Target, an HTH araC/xylS-type domain-containing protein from Zunongwangia (possibly one domain of it): MDKSEHSSSQLNYIDYGMALEYSRLLDKIMQREKFYLIQNLKIDEISKHLMLTSKELDYILQKAKRKSFNQYLDDLRVTEVKEMINIPEYENCDLECLAESCGFSNFNDFESALCRVYNTNPQEFREQFIEQDV

Starting design, a 70-residue minibinder: MSREEEREELREKIEEDKADLDALERIAERVAEENPPDKEDRLRTLEEIVEIMEEIREEAEELREEEERL

The predicted pose of the binder on its target:
Amino acid sequence: MDKSEHSSSQLNYIDYGMALEYSRLLDKIMQREKFYLIQNLKIDEISKHLMLTSKELDYILQKAKRKSFNQYLDDLRVTEVKEMINIPEYENCDLECLAESCGFSNFNDFESALCRVYNTNPQEFREQFIEQDV
Amino acid sequence: MSREEEREELREKIEEDKADLDALERIAERVAEENPPDKEDRLRTLEEIVEIMEEIREEAEELREEEERL
Repeated sequence: MDKSEHSSSQLNYIDYGMALEYSRLLDKIMQREKFYLIQNLKIDEISKHLMLTSKELDYILQKAKRKSFNQYLDDLRVTEVKEMINIPEYENCDLECLAESCGFSNFNDFESALCRVYNTNPQEFREQFIEQDV
Repeated sequence: MSREEEREELREKIEEDKADLDALERIAERVAEENPPDKEDRLRTLEEIVEIMEEIREEAEELREEEERL
């Protein structure tokens, strides 16, 4: 039987409004610096950047976005893959290569994020997003 | 895309920029007023927030100028 641990009582000062505010700051930092492209990025590297503990950042992501840190990163990474697939320089790069370039350390995580964000698989992905040039 | 749709998209981006600026200002005020674990980290964080806010202000100004041209 699994042990149950709760430590969220120390986080009462982070209400929903504050979680949303930090979520916006986090989004802007990620858009600006693209830290999600770093393979094996750990939550404490980002939480320290924001003057937060890892528990505070995880709590913020759960409250504001309903995502774990790794899900948050992978969702940003897969969006970056979508943007790169349409750049002529990357037309001949296979999806495993593109996924690695965008911070995925294994292809299974990329497949999972594709399914979660775009409800698709790697085989259909190129057709779905390249051929829709309107 | 019609001009009406383009104007509405610009207005939506401008409103999002305003919301982002408000959120960042509130965080900056908290960071400046609180007693964080490290004063050097506080200064670095405040500088980064100010830089991001300036970038958002520049974007909003560009969007408003584009909206006026439509």

The site is mostly helical. Target residues M18, Y22, L25 and I29 offer a nonpolar surface, bordered by the charged E21, R24, K28, R32 and E33, with K48, H49 and the loop residue M51 to one side. The binder meets it with two helices. All structures and outcomes here are computed, with each design judged at its predicted interface, and none is measured.

The first candidate is T45->I + E51->D, both in the binder's second helix. T45 rests against target M51, and E51 forms a salt bridge with target R32. The pair ranks lower than the starting design, which remains the parent sequence. No reliable pose emerges. Isoleucine removes a hydroxyl and aspartate shortens the acid's reach, and either could be responsible.

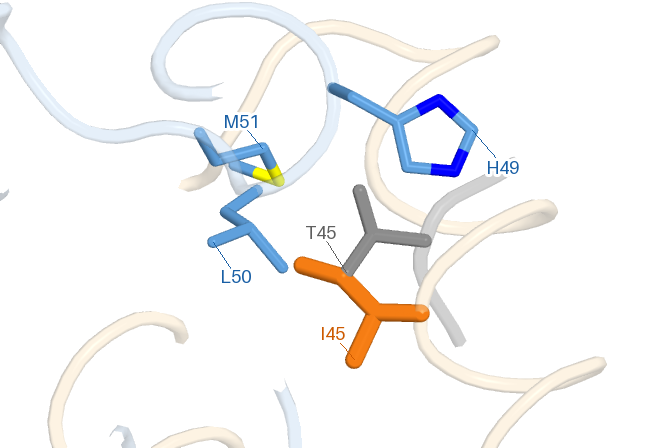
T45->I overlaid on the parent's pose near target H49, L50 and M51, with the old side chain gray, the new one orange and target residues blue. Dashes in these pictures mark polar contacts in a single prediction; a bond that most other predictions lack is treated as absent in the text.

I52->L alters a second-helix residue that lies against target K28 and R32. It is predicted to bind worse, and its placement is uncertain. Leucine is the same size but branches farther from the backbone, so shape probably matters here.

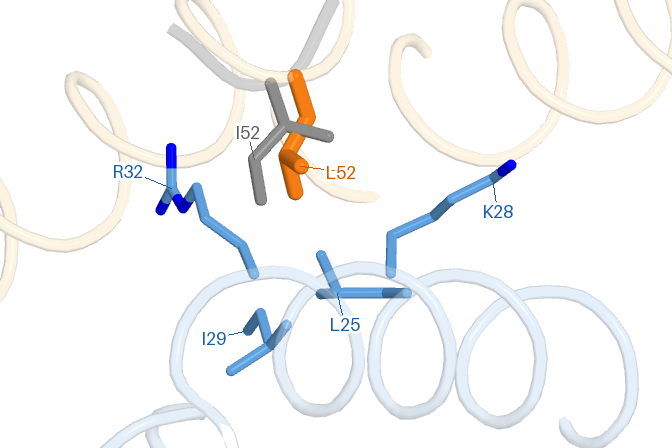
I52->L with target L25, K28, I29 and R32.

D20->E + V31->N changes the first helix, where D20 pairs with target R24 and K28 and V31 touches target M51. The combination is predicted to be very harmful. With no dependable pose, the cause could be a longer acid fitting poorly between the basic residues, a polar amide beside methionine, or both.

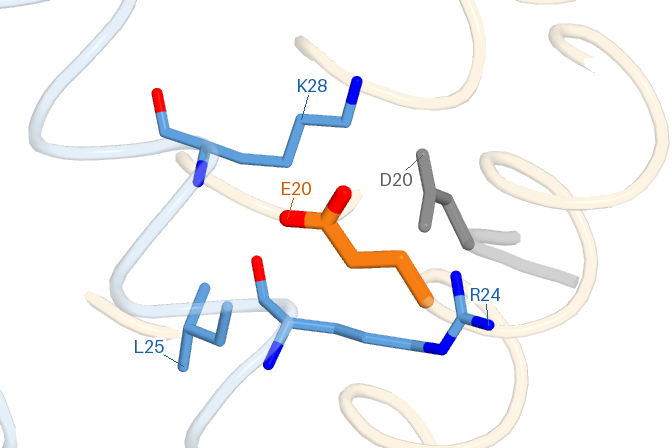
D20->E overlaid on the parent's pose, with target R24, L25 and K28.

Next comes I27->S, at a first-helix position nestled against target E21, Y22 and L25. This candidate ranks far lower and cannot be docked with confidence. Small, polar serine probably leaves the nonpolar surface of Y22 and L25 poorly covered.

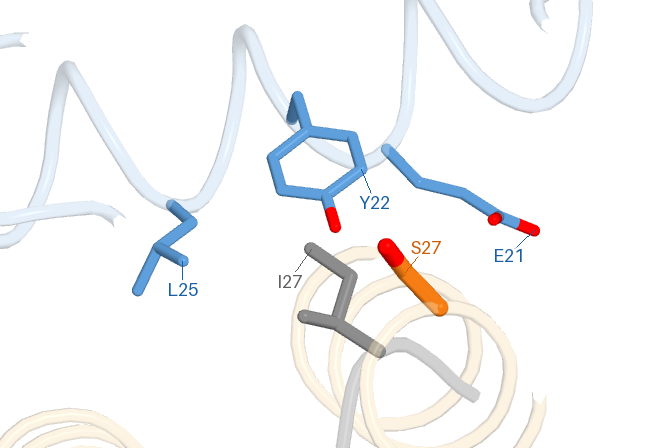
I27->S overlaid on the parent's pose, with target E21, Y22 and L25.

D20->N replaces the acid that bridges target R24 and K28. The mutation is predicted to destabilize the complex greatly, leaving the binding mode unresolved. Asparagine has nearly the same shape but no charge, which suggests that the salt bridges matter. Since the glutamate candidate also fares poorly, length may count too, though that test includes another mutation.

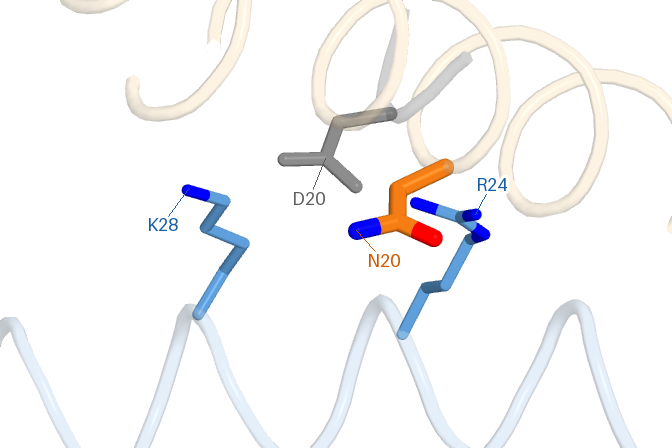
D20->N overlaid on the parent's pose beside target R24 and K28.

I56->G removes a second-helix side chain that leans on target K28. Predicted binding is much worse, with no trustworthy pose. Glycine gives up the contact, and its flexibility may also weaken the helix that carries the neighboring interface residues.

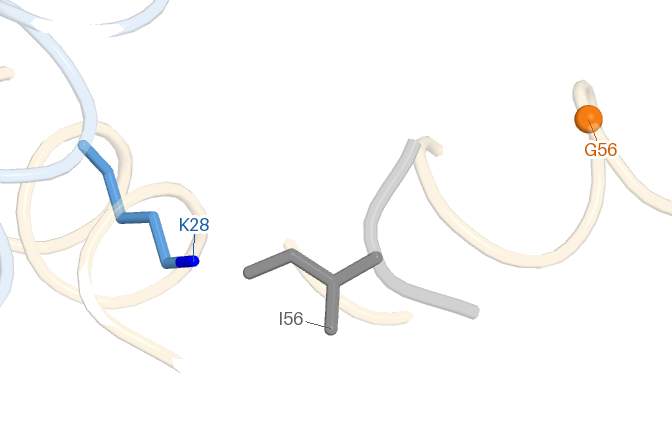
I56->G overlaid on the parent's pose beside target K28.

In I27->W + R30->H, the binder exchanges the isoleucine against target E21, Y22 and L25, along with an arginine that touches target M18 and pairs with E21. The candidate ranks far below the parent sequence, and its pose is doubtful. Tryptophan may be too bulky, while the shorter, mostly neutral histidine is a poor substitute in a salt bridge.

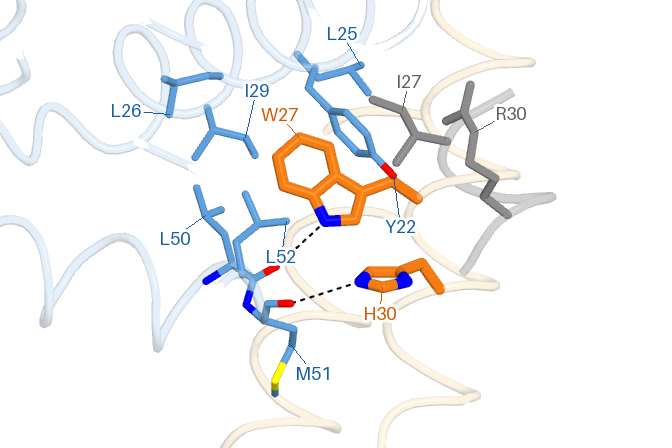
I27->W + R30->H with target Y22, L25, L26, I29, L50, M51 and L52.

E48->D + E51->R changes second-helix acids that both pair with target R32. Binder E48 also lies against target I29 and H49, hydrogen-bonds to H49 and sits near the like-charged E33. Together the mutations are predicted to be very harmful, and no clear pose results. Aspartate may fall short of these partners and arginine may repel R32, but the effects cannot be separated.

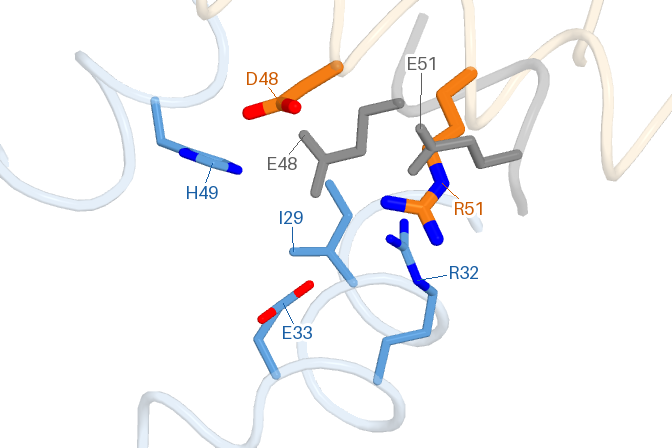
E48->D + E51->R with target I29, R32, E33 and H49.

L24->A + R26->Y acts on the first helix, where L24 contacts target L25 and R26 forms a salt bridge with target E21. This pair is predicted to bind much worse. The model finds no convincing placement, plausibly because alanine offers less nonpolar surface and tyrosine has no positive charge.

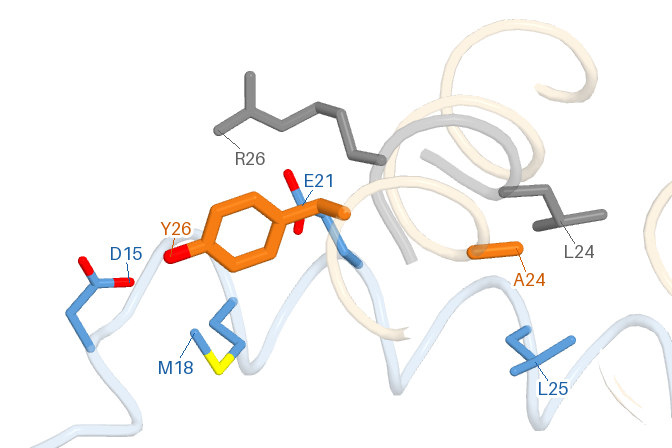
L24->A + R26->Y overlaid on the parent's pose, with target D15, M18, E21 and L25.

R30->Y + D41->L combines a change at the arginine contacting target M18 and E21 with one at a second-helix aspartate that only grazes target M51. It ranks lower, without a settled pose. Losing the salt bridge to E21 is a possible cause, and leucine's own effect is unknown.

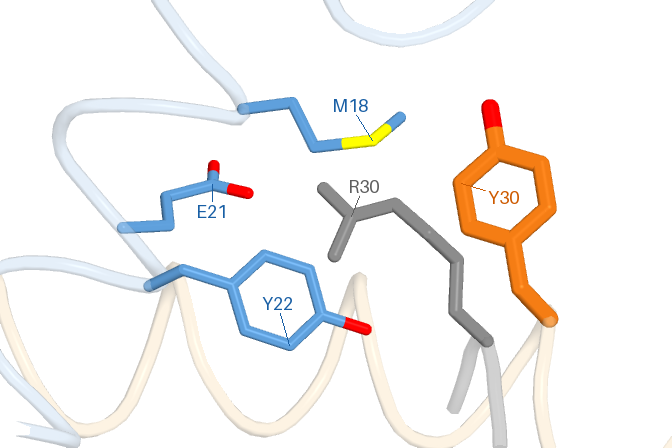
R30->Y overlaid on the parent's pose, with target M18, E21 and Y22.

D41->Q changes that same aspartate, at the fringe of target M51, by itself. The candidate ranks far higher and becomes the parent sequence. Q41 now lies properly against M51. A longer, neutral side chain probably suits methionine better than a short, charged one, and glutamine is also more comfortable in a helix.

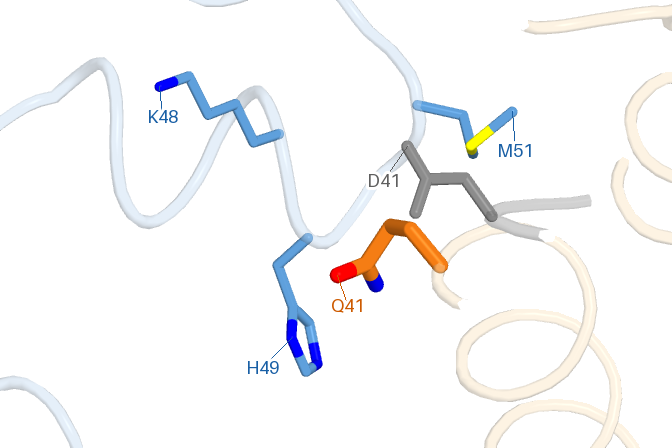
D41->Q with target K48, H49 and M51.

On this new parent sequence, I27->V + I56->T trims the isoleucine facing target E21, Y22 and L25 and the one against target K28. The pair is predicted to be helpful, and both mutations are carried forward with Q41. V27 keeps the same partners, T56 only brushes K28, and binder R42 loses its packing against target M51. These contacts do not explain the gain, and neither mutation can take the credit alone. Both keep isoleucine's branching next to the backbone, which may make them gentler reductions than serine at 27 or glycine at 56.

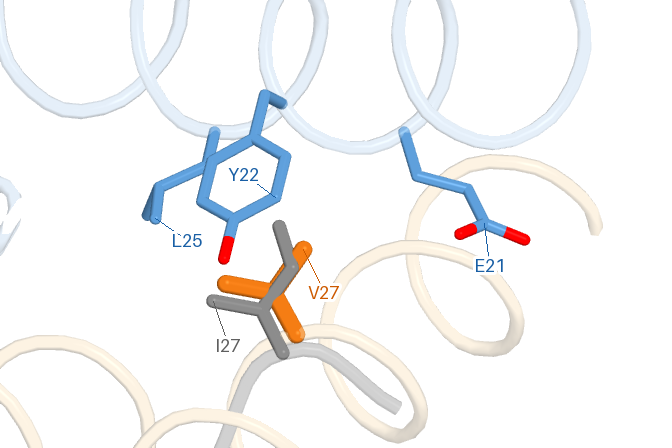
I27->V with target E21, Y22 and L25.

E16->K + R26->E reverses two charges in the first helix, where E16 pairs with target R24 and R26 with target E21. The result is predicted to destabilize the complex severely, and the binder has no well-defined position. Each new residue would face a like charge, so repulsion is a likely cause.

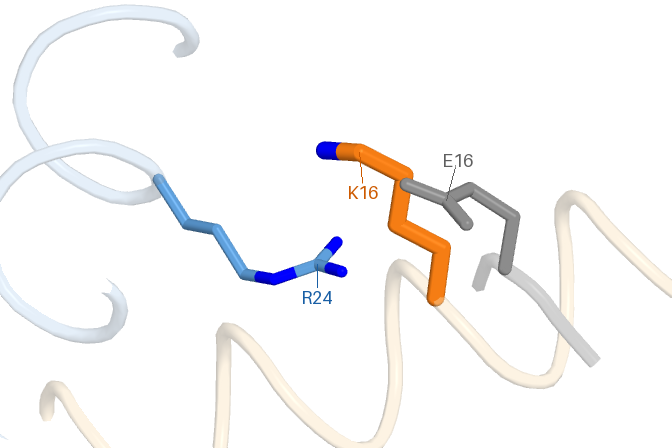
E16->K overlaid on the parent's pose beside target R24.

D38->R falls in the loop between the binder's helices, at a residue with no lasting target contact. It ranks far lower. R38 has no steady partner either, although binder Q41 gains a hydrogen bond to the backbone of target K48. The contacts do not account for the drop, which might come from a change in the loop itself.

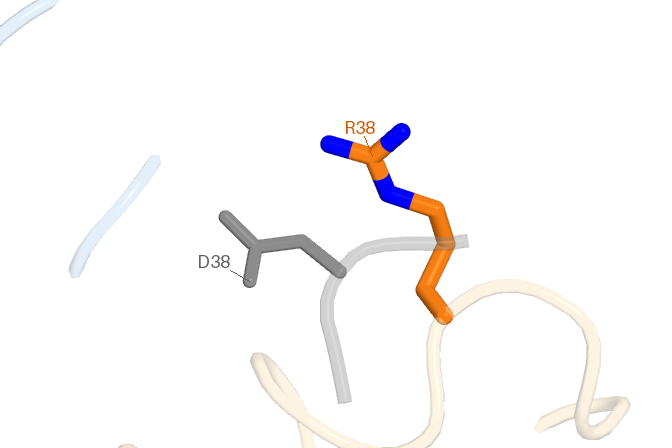
D38->R, with no target residue close enough to draw.

E55->K reverses a second-helix acid that lies against target R32 and forms a salt bridge with it. The mutation is predicted to be harmless, ranking about level with the parent sequence, and is not kept. K55 makes no persistent target contact. The bridge seems dispensable, perhaps because binder E48 and E51 also serve R32.

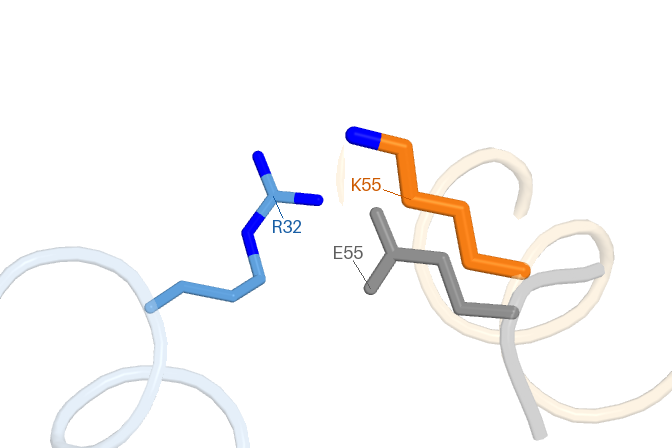
E55->K beside target R32.

L70->V alters the binder's C-terminal residue, which has no regular contact with the target. This candidate is predicted to bind much worse, and its pose is unreliable. Nothing in the interface contacts explains that.

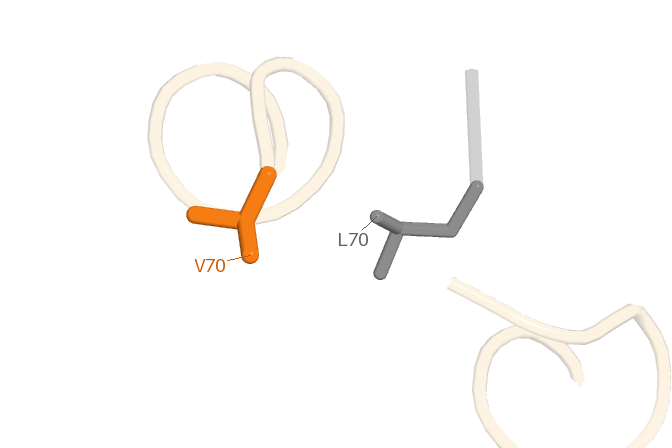
L70->V overlaid on the parent's pose, with no target residue close enough to draw.

R30->I + I52->L changes both helices. In the current parent sequence, R30 touches target M18 and Y22 and pairs with E21, while I52 lies against target K28, I29 and R32. The candidate ranks far lower. I30 now meets target Y13, L52 moves to target R24, L25 and K28, and binder E34 and R42 pick up target M51. Meanwhile binder E16 and R26 lose their salt bridges, and V27 leaves target L25. The binder appears to have shifted across the site, and its new contacts seem not to repay those lost.

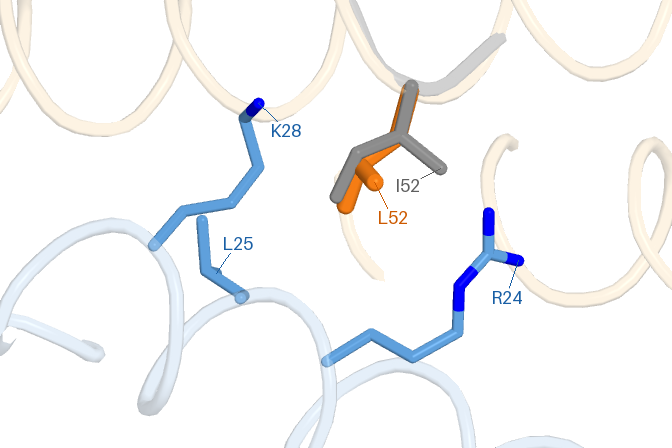
I52->L with the old binder overlaid on the new pose, near target R24, L25 and K28.

R42->A shortens a second-helix arginine that now only skims target M51. It is predicted to be very harmful, and no credible pose is found. So slight a contact hardly explains this, though arginine may help hold the binder's own structure together.

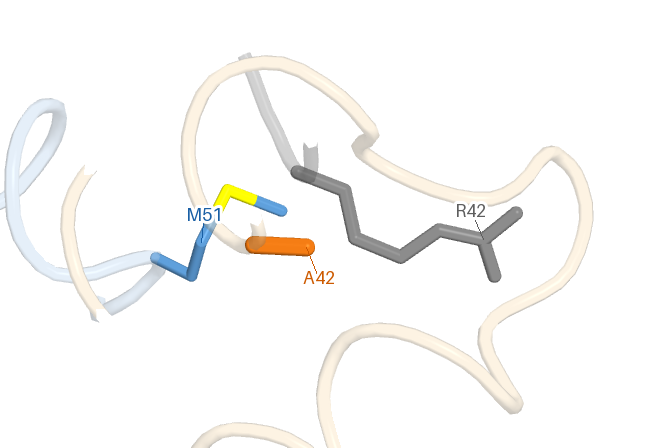
R42->A overlaid on the parent's pose beside target M51.

T45->N replaces a threonine that, in the parent sequence, rests on target M51 and hydrogen-bonds to the backbone of target H49. Predicted binding is much worse. N45 still touches M51 but bonds to the backbone of target K48 instead, and binder E48 loses its salt bridge with target R32. The new bond may pull the second helix out of position. Together with the earlier isoleucine candidate, this hints that both threonine's compact shape and its hydroxyl matter.

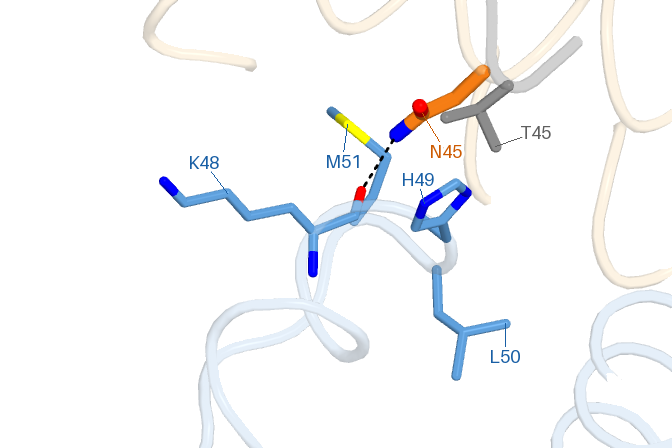
T45->N with target K48, H49, L50 and M51.

The best design overall carries I27->V + D41->Q + I56->T. It ranks far higher than the start and has a confidently predicted interface.

Final design: MSREEEREELREKIEEDKADLDALERVAERVAEENPPDKEQRLRTLEEIVEIMEETREEAEELREEEERL

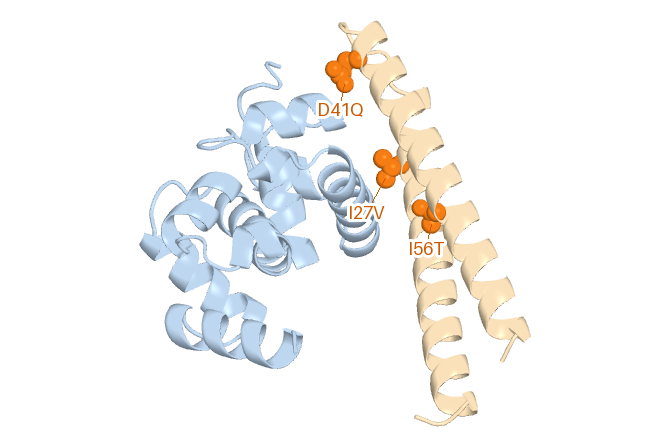
The whole final complex, with the target pale blue, the binder pale orange and side chains that differ from the start as orange spheres.

Against this target, the predictions favor a compact nonpolar center surrounded by matching charges. Binder A23, L24, V27, I49 and I52 form that center, with all but A23 reaching target Y22, L25 or I29. Position 27 suits valine or isoleucine, whereas candidates with serine or tryptophan rank far lower. Position 52 prefers isoleucine to leucine. Position 56 accepts threonine, at least alongside V27, but glycine is best avoided.

Around the center, the predictions favor acids facing target R24, K28 and R32, and arginines at binder 26 and 30 facing target E21. Binder D20 has the clearest support, because merely neutralizing it is very costly. The case for E16, R26, R30, E48 and E51 rests on paired mutations, while E55 appears optional.

Beside target M51, the favored residues are a neutral glutamine at binder 41, the only gain traced to a single mutation, and a threonine at 45 that can bond to the backbone of target H49. Binder D38, R42 and L70 are best left as they are: they make little or no target contact, yet the replacement tried at each is predicted to be very harmful.